A walk through edits to a minibinder against a DMP19 family protein

The starting design is an 83-residue helical minibinder that lays its first two helices against a DMP19 family protein from Methylomicrobium lacus.

Target sequence: MADLIDTTVDKLIRRGFDPMRSPFAHKVAVMLVTAQGIIDNGGFEYLFGNPFHQETRLEDFIAVYEAVGAAKSAEAFQVALTRWREGLSDFESLDAVLWANSEANYKKLDEYIVNHESEYV

Starting design: SVEGLSYAGQRLYFQFPVNVQNRALRRRVLKRRAEGHKMTLREFARLAKQVEEAGLRWFDTRTEESRAAWQEATRRLIEAIQA

Modelled complex:
Amino acid sequence: MADLIDTTVDKLIRRGFDPMRSPFAHKVAVMLVTAQGIIDNGGFEYLFGNPFHQETRLEDFIAVYEAVGAAKSAEAFQVALTRWREGLSDFESLDAVLWANSEANYKKLDEYIVNHESEYV
Amino acid sequence: SVEGLSYAGQRLYFQFPVNVQNRALRRRVLKRRAEGHKMTLREFARLAKQVEEAGLRWFDTRTEESRAAWQEATRRLIEAIQA
Repeated sequence: MADLIDTTVDKLIRRGFDPMRSPFAHKVAVMLVTAQGIIDNGGFEYLFGNPFHQETRLEDFIAVYEAVGAAKSAEAFQVALTRWREGLSDFESLDAVLWANSEANYKKLDEYIVNHESEYV
Repeated sequence: SVEGLSYAGQRLYFQFPVNVQNRALRRRVLKRRAEGHKMTLREFARLAKQVEEAGLRWFDTRTEESRAAWQEATRRLIEAIQA
């Protein structure tokens, strides 16, 4: 069975997802999967060093976690962004929040996509 | 098509399939930890980063050396999960 998140995000990327111009619901799906994946694969240090964010508004990452109801992850992201902008690089406790909540965040995104089906046609 | 995307958009197109693969592998780590497997999520993240960075280097350079490095990083992650 194809994963709804994976099918949806693949479709949006193939259609030309643009993190600066795409509808917010598309940002929720693509940016949350991208950020969560990068953080799961190397923490916030890896996220902030990754070229993908160079064409994004970093606050949009926080907004998409908030939109799906991932409040603890959004809060950790905000703290991490503030630290990074101040030139700090200690993210270990914040990575732990995102790692611990990774499966729950994907579940919340799945629910968001189901509840906003018309945005993804 | 991907050719009409910015460089960041093209990296996203490449990164997404790697992310799908790593997410599946991460779920295997979580299941194996319940069975006593020693690999932590921090160690998973470290090895998974090596896979993704190597894949991006292959995307940027398209050499046999960079492809082999990507394959090797992938093999190391899978072996660590199975150990």

On binder helix 1, Leu12, Tyr13 and Phe16 gather around target Ile13, while Arg23, Arg26 and Arg27 meet acidic target residues, including Asp6, Asp40 and Glu103. Helix 2 runs across target Trp99, Asn41 and Tyr46. All structures here are computed, and each edit's effect is inferred from a prediction of the interface rather than measured. Every step edits the incumbent, the best design so far, and is compared with it.

The first step, p.Arg26Lys, brings a predicted loss. Binder Arg26 forms salt bridges with target Asp40 and Glu103 and hydrogen bonds with Ser102 and the Trp99 backbone. With lysine, no reliable binding arrangement emerges. Charge alone seems insufficient: lysine is shorter and lacks the flat guanidinium group that lets arginine engage several partners at once.

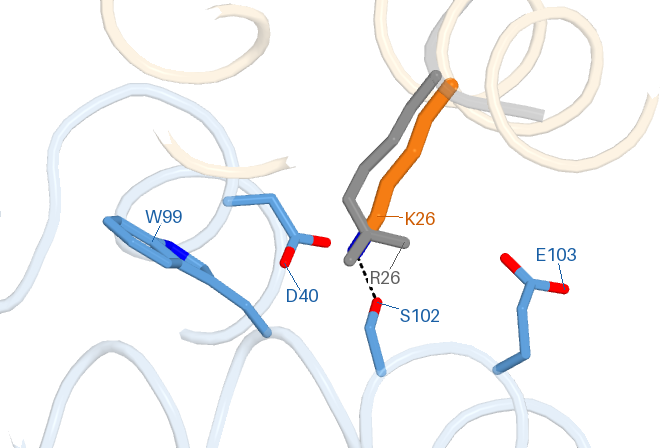
The p.Arg26Lys site with target Asp40, Trp99, Ser102 and Glu103, showing the old side chain in gray, the new in orange and target residues in blue. The close-ups each come from a single predicted structure, whose polar contacts are dashed; the text goes by what most predictions agree on, which may be fewer bonds.

Next, p.Trp58Tyr is computed to be favorable and joins the incumbent. Neither ring at this helix 2 position makes steady contact with the target. Elsewhere, binder Tyr7 gains packing on target Pro51, and Ala8 and Arg11 gain hydrogen bonds to target Glu55 and Asn50. Binder Tyr13 lets go of target Arg14, and binder Glu53 of target Tyr46. The benefit is presumably indirect.

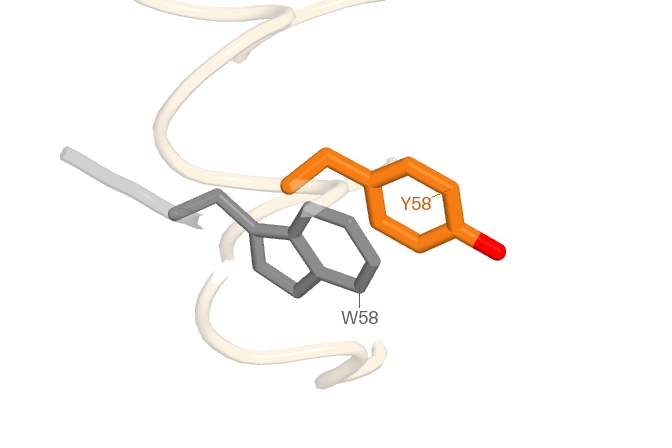
The p.Trp58Tyr site, with no target residue close enough to draw.

With p.Ala45Glu comes a large predicted loss. Binder Ala45, on helix 2, packs against target Trp99, and the variant has no dependable pose. Glutamate probably needs more room than this spot offers, and would bring a negative charge near target Asp40.

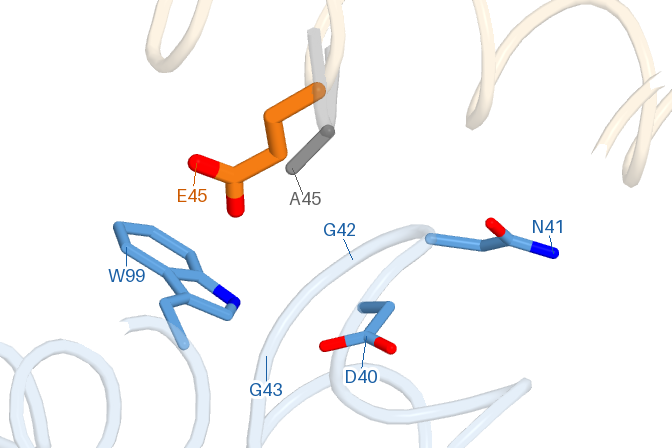
The p.Ala45Glu variant laid onto the incumbent's pose, with target Asp40, Asn41, Gly42, Gly43 and Trp99.

The edit p.Arg26Met is strongly disfavored by the calculation. The model cannot place this binder with confidence. Methionine retains a long, flexible chain, but cannot replace arginine's salt bridge to target Asp40 or its hydrogen bonds to Ser102 and the Trp99 backbone. As with lysine, the missing guanidinium is the likely cause.

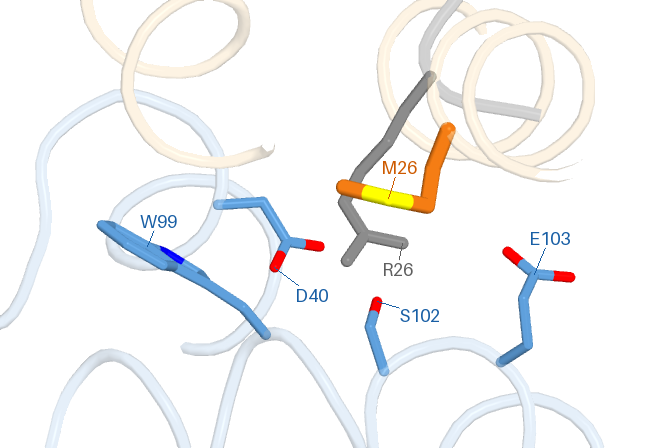
The p.Arg26Met variant laid onto the incumbent's pose, with target Asp40, Trp99, Ser102 and Glu103.

The combination p.Ser6Lys/p.Arg11Val/p.Arg27Tyr is predicted to bind far worse. In the incumbent, loop residue Ser6 grazes target Glu55, Arg11 hydrogen bonds to target Asn50 and rests on Pro51, and Arg27 pairs with target Glu103. The variant finds no convincing pose. Valine's short reach and low helix propensity could matter, as could tyrosine's bulk, but their effects cannot be separated.

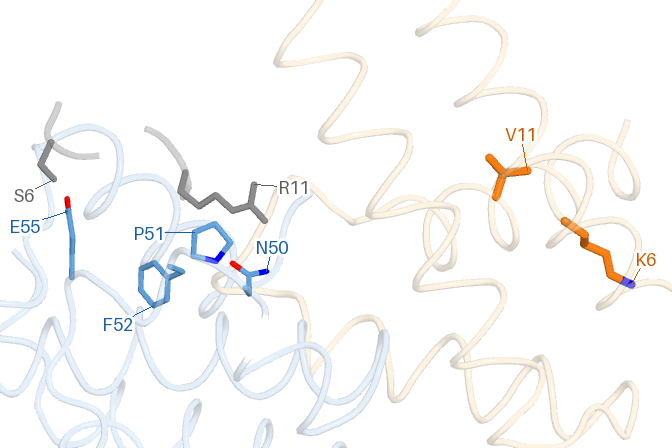
The p.Ser6Lys and p.Arg11Val edits laid onto the incumbent's pose, with target Asn50, Pro51, Phe52 and Glu55.

For p.Asn19His/p.Lys31Val, the result is a predicted gain, and both edits are kept. Binder Asn19, on helix 1, hydrogen bonds to the backbone of target Val33 and touches Gly37. Histidine gives up that bond but covers Thr34, Gly37 and Ile38. Binder position 31 has no lasting contact before or after. Binder Tyr13 regains packing on target Arg14, while the Arg11 hydrogen bond and Gln15's packing on target Ile38 disappear. Broader packing at 19 is a plausible explanation, though neither edit is tested alone.

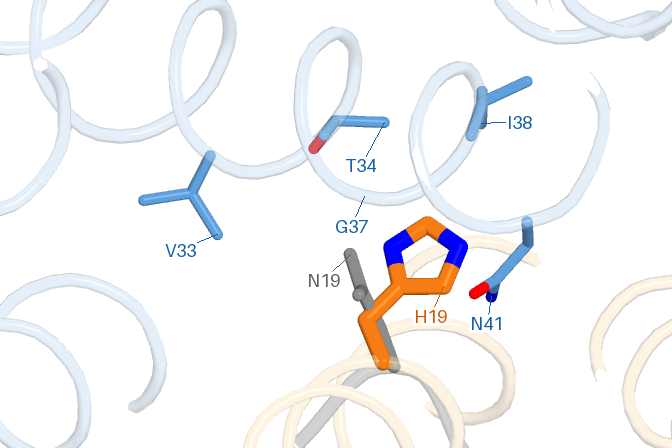
The p.Asn19His site with target Val33, Thr34, Gly37, Ile38 and Asn41.

The set p.Pro17Leu/p.Arg57Asp/p.Asp60Glu produces a large predicted gain, and all three enter the incumbent. None of these binder positions holds a steady target contact in either design. However, binder Leu5 now packs on target Ile13 and Arg14, and binder Tyr13 hydrogen bonds to target Asp10, while Arg23 loses its salt bridge to target Asp3. Proline cannot donate a backbone hydrogen bond, so replacing it may regularize helix 1. The two helix 2 edits could also contribute.

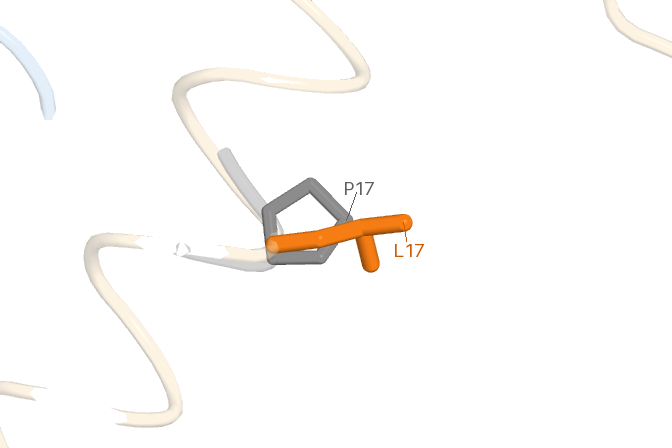
The p.Pro17Leu site, with no target residue close enough to draw.

The calculation rates p.Val29Tyr/p.Leu41Glu/p.Ala68Arg about level with the incumbent, which stays. Binder positions 29 and 68 remain out of steady contact. At binder position 41, glutamate packs on target Trp99 as leucine does, perhaps through the carbon portion of its side chain.

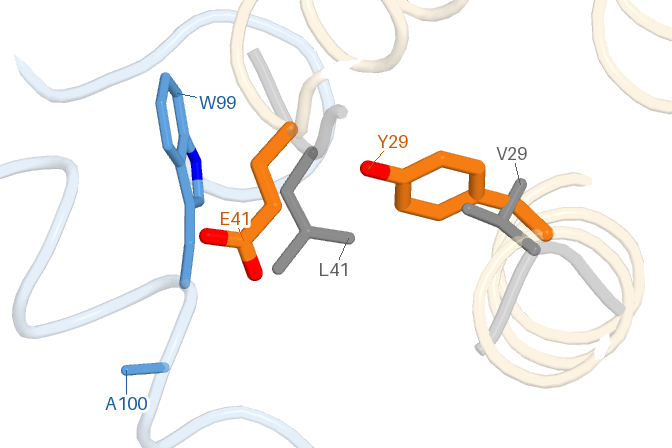
The p.Val29Tyr and p.Leu41Glu edits with target Trp99 and Ala100.

A large predicted loss follows p.Leu12Asp/p.Arg23Tyr/p.Ala48Val. No trustworthy pose remains, and each edit could be responsible. Aspartate puts a charge where binder Leu12 meets hydrophobic target Ile13 and Phe52. Tyrosine cannot keep Arg23's salt bridge to target Asp6, and valine adds bulk where Ala48 lies against target Asn41.

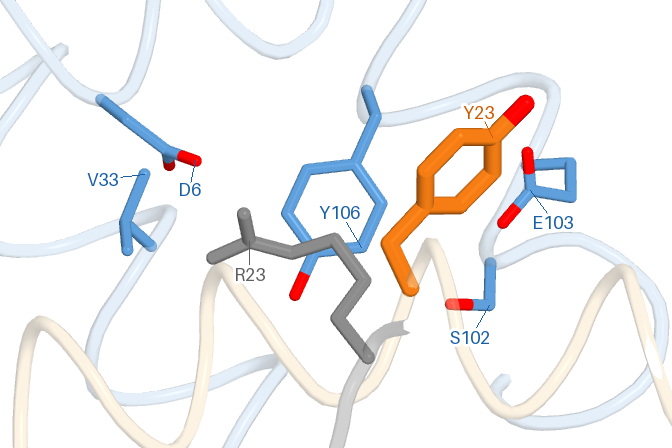
The p.Arg23Tyr edit laid onto the incumbent's pose, with target Asp6, Val33, Ser102, Glu103 and Tyr106.

The pair p.Tyr13Asn/p.Phe16Met is computed to be unfavorable. Binder Tyr13 lies on target Asp10, Ile13 and Arg14, and Phe16 spans target Asp6, Val9, Asp10, Ile13 and Val33. Without these rings, the pose shifts. Asparagine touches target Ile13 and bonds to the Phe17 backbone, while methionine meets Ile13, Phe17, Val30 and Thr34. Binder Leu5 and Leu12 both leave target Ile13, suggesting that one or both rings help hold helix 1 in register.

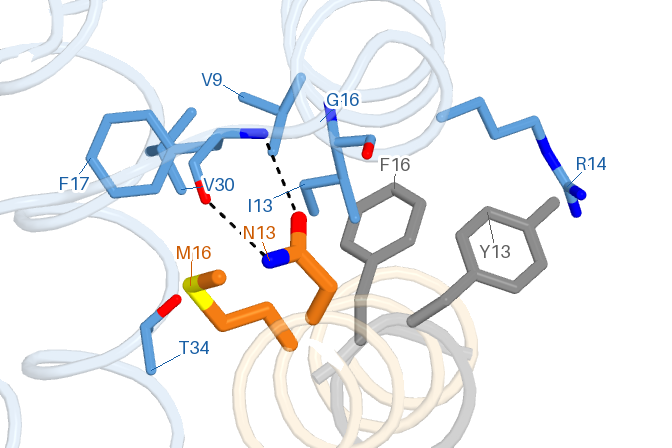
The p.Tyr13Asn and p.Phe16Met edits with target Val9, Ile13, Arg14, Phe17, Val30 and Thr34.

The calculation disfavors p.Arg27Ala/p.Leu41Ile/p.Glu52Gln. Alanine loses Arg27's contact with target Glu103, though binder Arg26 picks up that salt bridge. Isoleucine still packs on target Trp99. Glutamine keeps Glu52's hydrogen bond to target Asn41 but drops the one to Tyr46. Binder Arg23 also switches from target Asp6 to Asp3 and loses its hydrogen bond to Tyr106. The cost cannot be assigned to one edit.

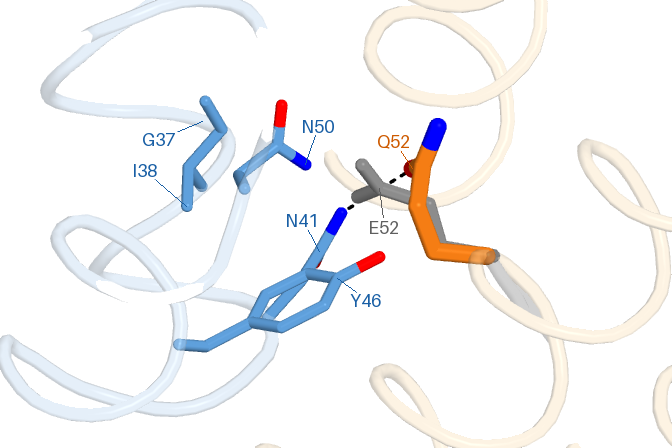
The p.Glu52Gln site with target Gly37, Ile38, Asn41, Tyr46 and Asn50.

The edit p.Val2Ala makes no appreciable predicted difference and is not kept. Binder Val2, in the N-terminal loop, only brushes target Arg14, and losing that touch appears to cost little. Binder Arg23 trades its hydrogen bond to target Tyr106 for a salt bridge to Asp3.

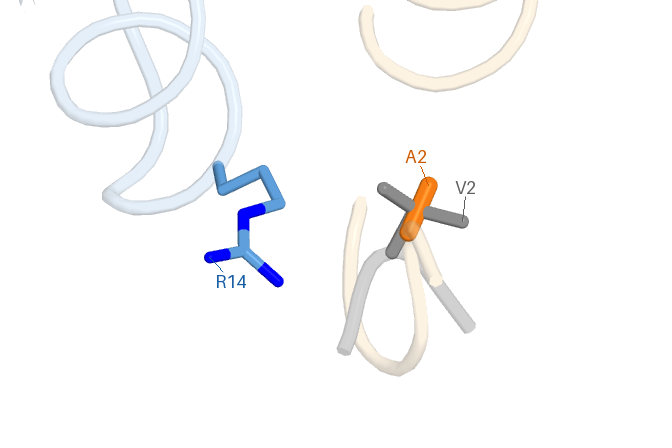
The p.Val2Ala site with target Arg14.

With p.Tyr13Phe/p.Lys49Thr, predicted binding is about the same, and the incumbent stands. Phenylalanine loses the hydrogen bonds to target Asp10 and Arg14 but preserves the packing, so the ring seems more important than its hydroxyl. On helix 2, threonine keeps Lys49's backbone hydrogen bond to target Asn41 and its packing on Tyr46, giving up Gly42 while adding a bond to the Asn41 backbone. Binder Glu53 takes over Glu52's hydrogen bond to target Tyr46.

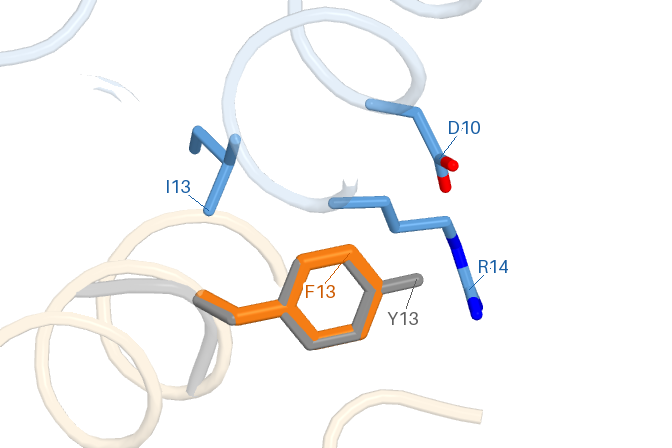
The p.Tyr13Phe site with target Asp10, Ile13 and Arg14.

The pair p.Arg26Asn/p.Leu41Ile gives a large predicted loss. The model no longer settles on a pose. Asparagine is short and neutral, poorly suited to linking target Asp40 and the Trp99 backbone as Arg26 does. Binder Ile41 has already appeared in an intact complex, whereas both single replacements of Arg26 lost the pose, making position 26 the likelier cause.

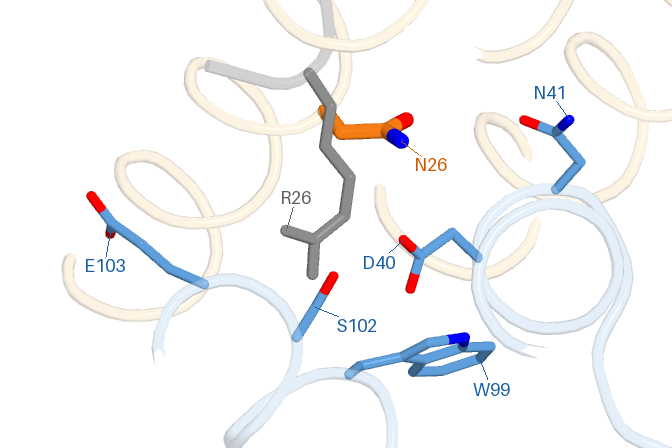
The p.Arg26Asn site with target Asp40, Asn41, Trp99, Ser102 and Glu103.

The variant p.Val2Ala/p.Phe16Ser/p.Glu52Asp is predicted to bind worse. Serine scarcely reaches target Ile13, leaving most of Phe16's patch uncovered. The shorter aspartate keeps Glu52's hydrogen bond to target Tyr46 but loses the one to Asn41. New salt bridges from binder Arg11 and Arg23 to target Glu55 and Glu103 apparently do not compensate. Since p.Val2Ala alone is neutral, suspicion falls on the other two edits.

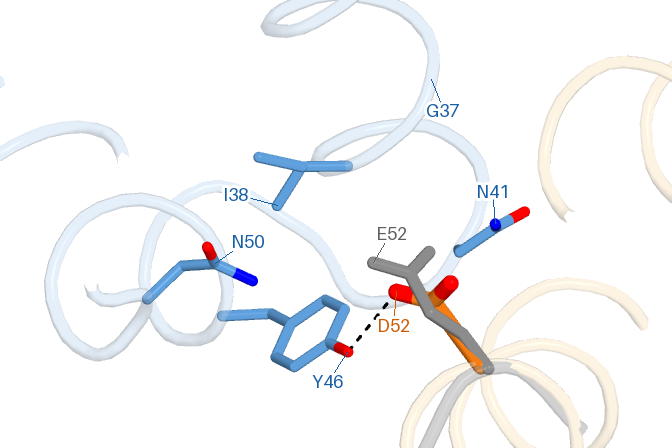
The p.Glu52Asp site with target Gly37, Ile38, Asn41, Tyr46 and Asn50.

For p.His19Leu/p.Lys49Arg, the computed outcome is essentially a tie, and neither edit is retained. Leucine covers target Thr34, Gly37 and Ile38 as histidine does, consistent with a site that mainly needs packing. Arginine preserves Lys49's contacts and adds a salt bridge to target Glu45, while binder Gln15 loses a hydrogen bond to target Asn50.

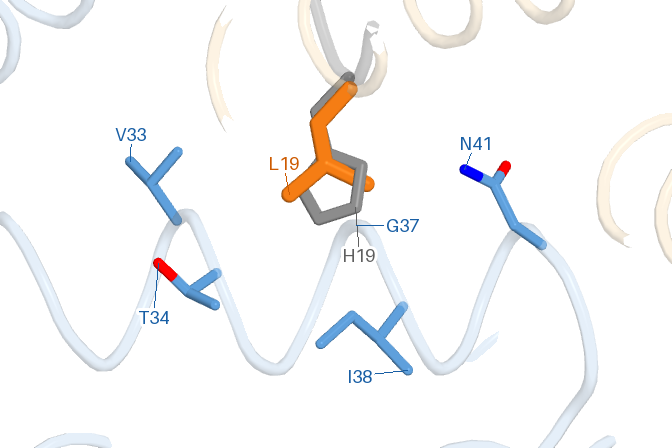
The p.His19Leu site with target Val33, Thr34, Gly37, Ile38 and Asn41.

The charge reversal p.Arg27Asp is computed to be roughly neutral, so the incumbent remains. A salt bridge to target Glu103 gives way to like charges sitting close together. However, binder Arg26 now pairs with Glu103, which may offset the change. Arg27's bridge thus looks dispensable, and its loss alone is unlikely to explain the earlier results with tyrosine and alanine.

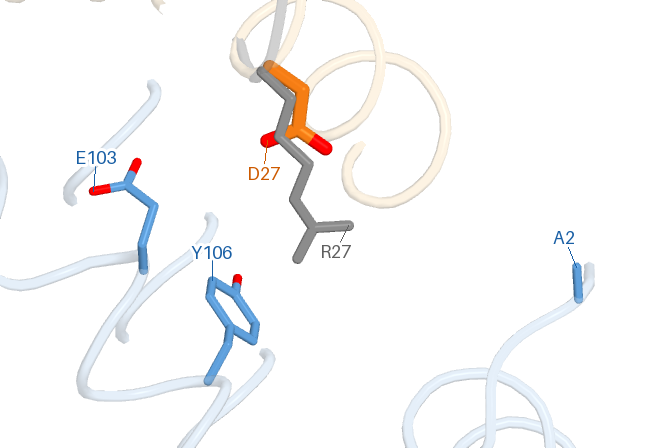
The p.Arg27Asp site with target Ala2, Glu103 and Tyr106.

The edit p.Ser1Asp leaves predicted binding practically unchanged and is not adopted. Both residues only skim target Arg14 from the tip of the binder's loop, and the added negative charge forms no salt bridge.

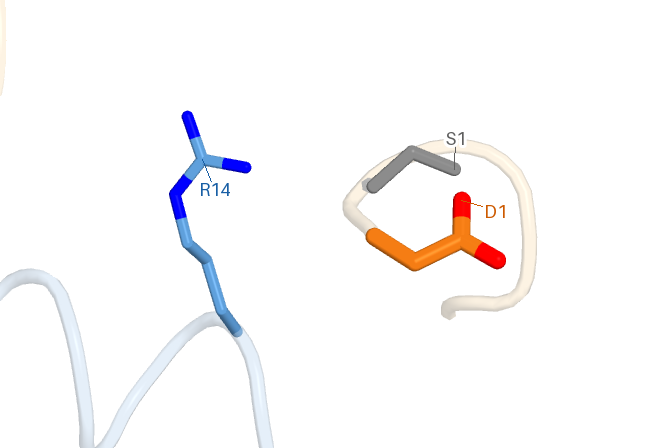
The p.Ser1Asp site with target Arg14.

The best design overall carries p.Pro17Leu/p.Asn19His/p.Lys31Val/p.Arg57Asp/p.Asp60Glu/p.Trp58Tyr. It has a confidently modelled interface and is predicted to bind far better than the start, although His19 is the only edited residue in steady contact with the target.

Final design: SVEGLSYAGQRLYFQFLVHVQNRALRRRVLVRRAEGHKMTLREFARLAKQVEEAGLDYFETRTEESRAAWQEATRRLIEAIQA

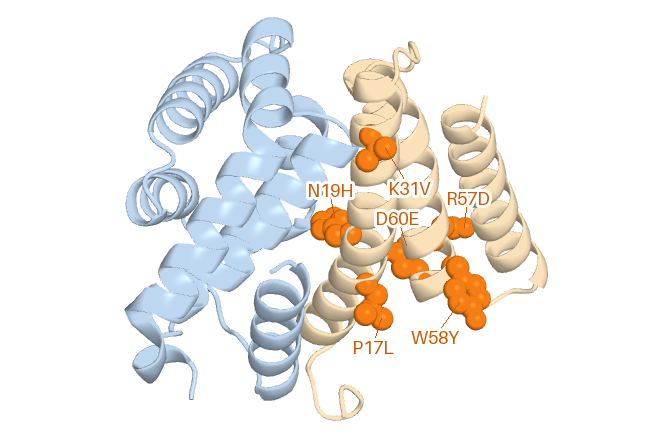
The final complex, with the target in pale blue, the binder in pale orange and side chains that differ from the start as orange spheres.

Against this target, the predictions most clearly favor arginine at binder position 26, reaching target Asp40 and the Trp99 backbone, and a small residue at 45, against target Trp99. Lysine or methionine at 26 and glutamate at 45 are each disfavored on their own. Evidence from combined edits points to a hydrophobic residue at 12 and aromatic rings at 13 and 16 around target Ile13, histidine or leucine at 19 over target Thr34, Gly37 and Ile38, and glutamate at 52 beside target Asn41 and Tyr46. It also suggests keeping Arg23 near target Asp6 and Ala48 against target Asn41, and avoiding small polar or charged replacements in the hydrophobic cluster.

Binder positions 1, 2, 27, 41 and 49 tolerate at least some substitutions, and an extra salt bridge does not assure a predicted gain. Away from the contact surface, the predictions favor tyrosine at 58 and the combination that removes the proline from helix 1, so residues that may shape the binder deserve attention alongside those that touch the target.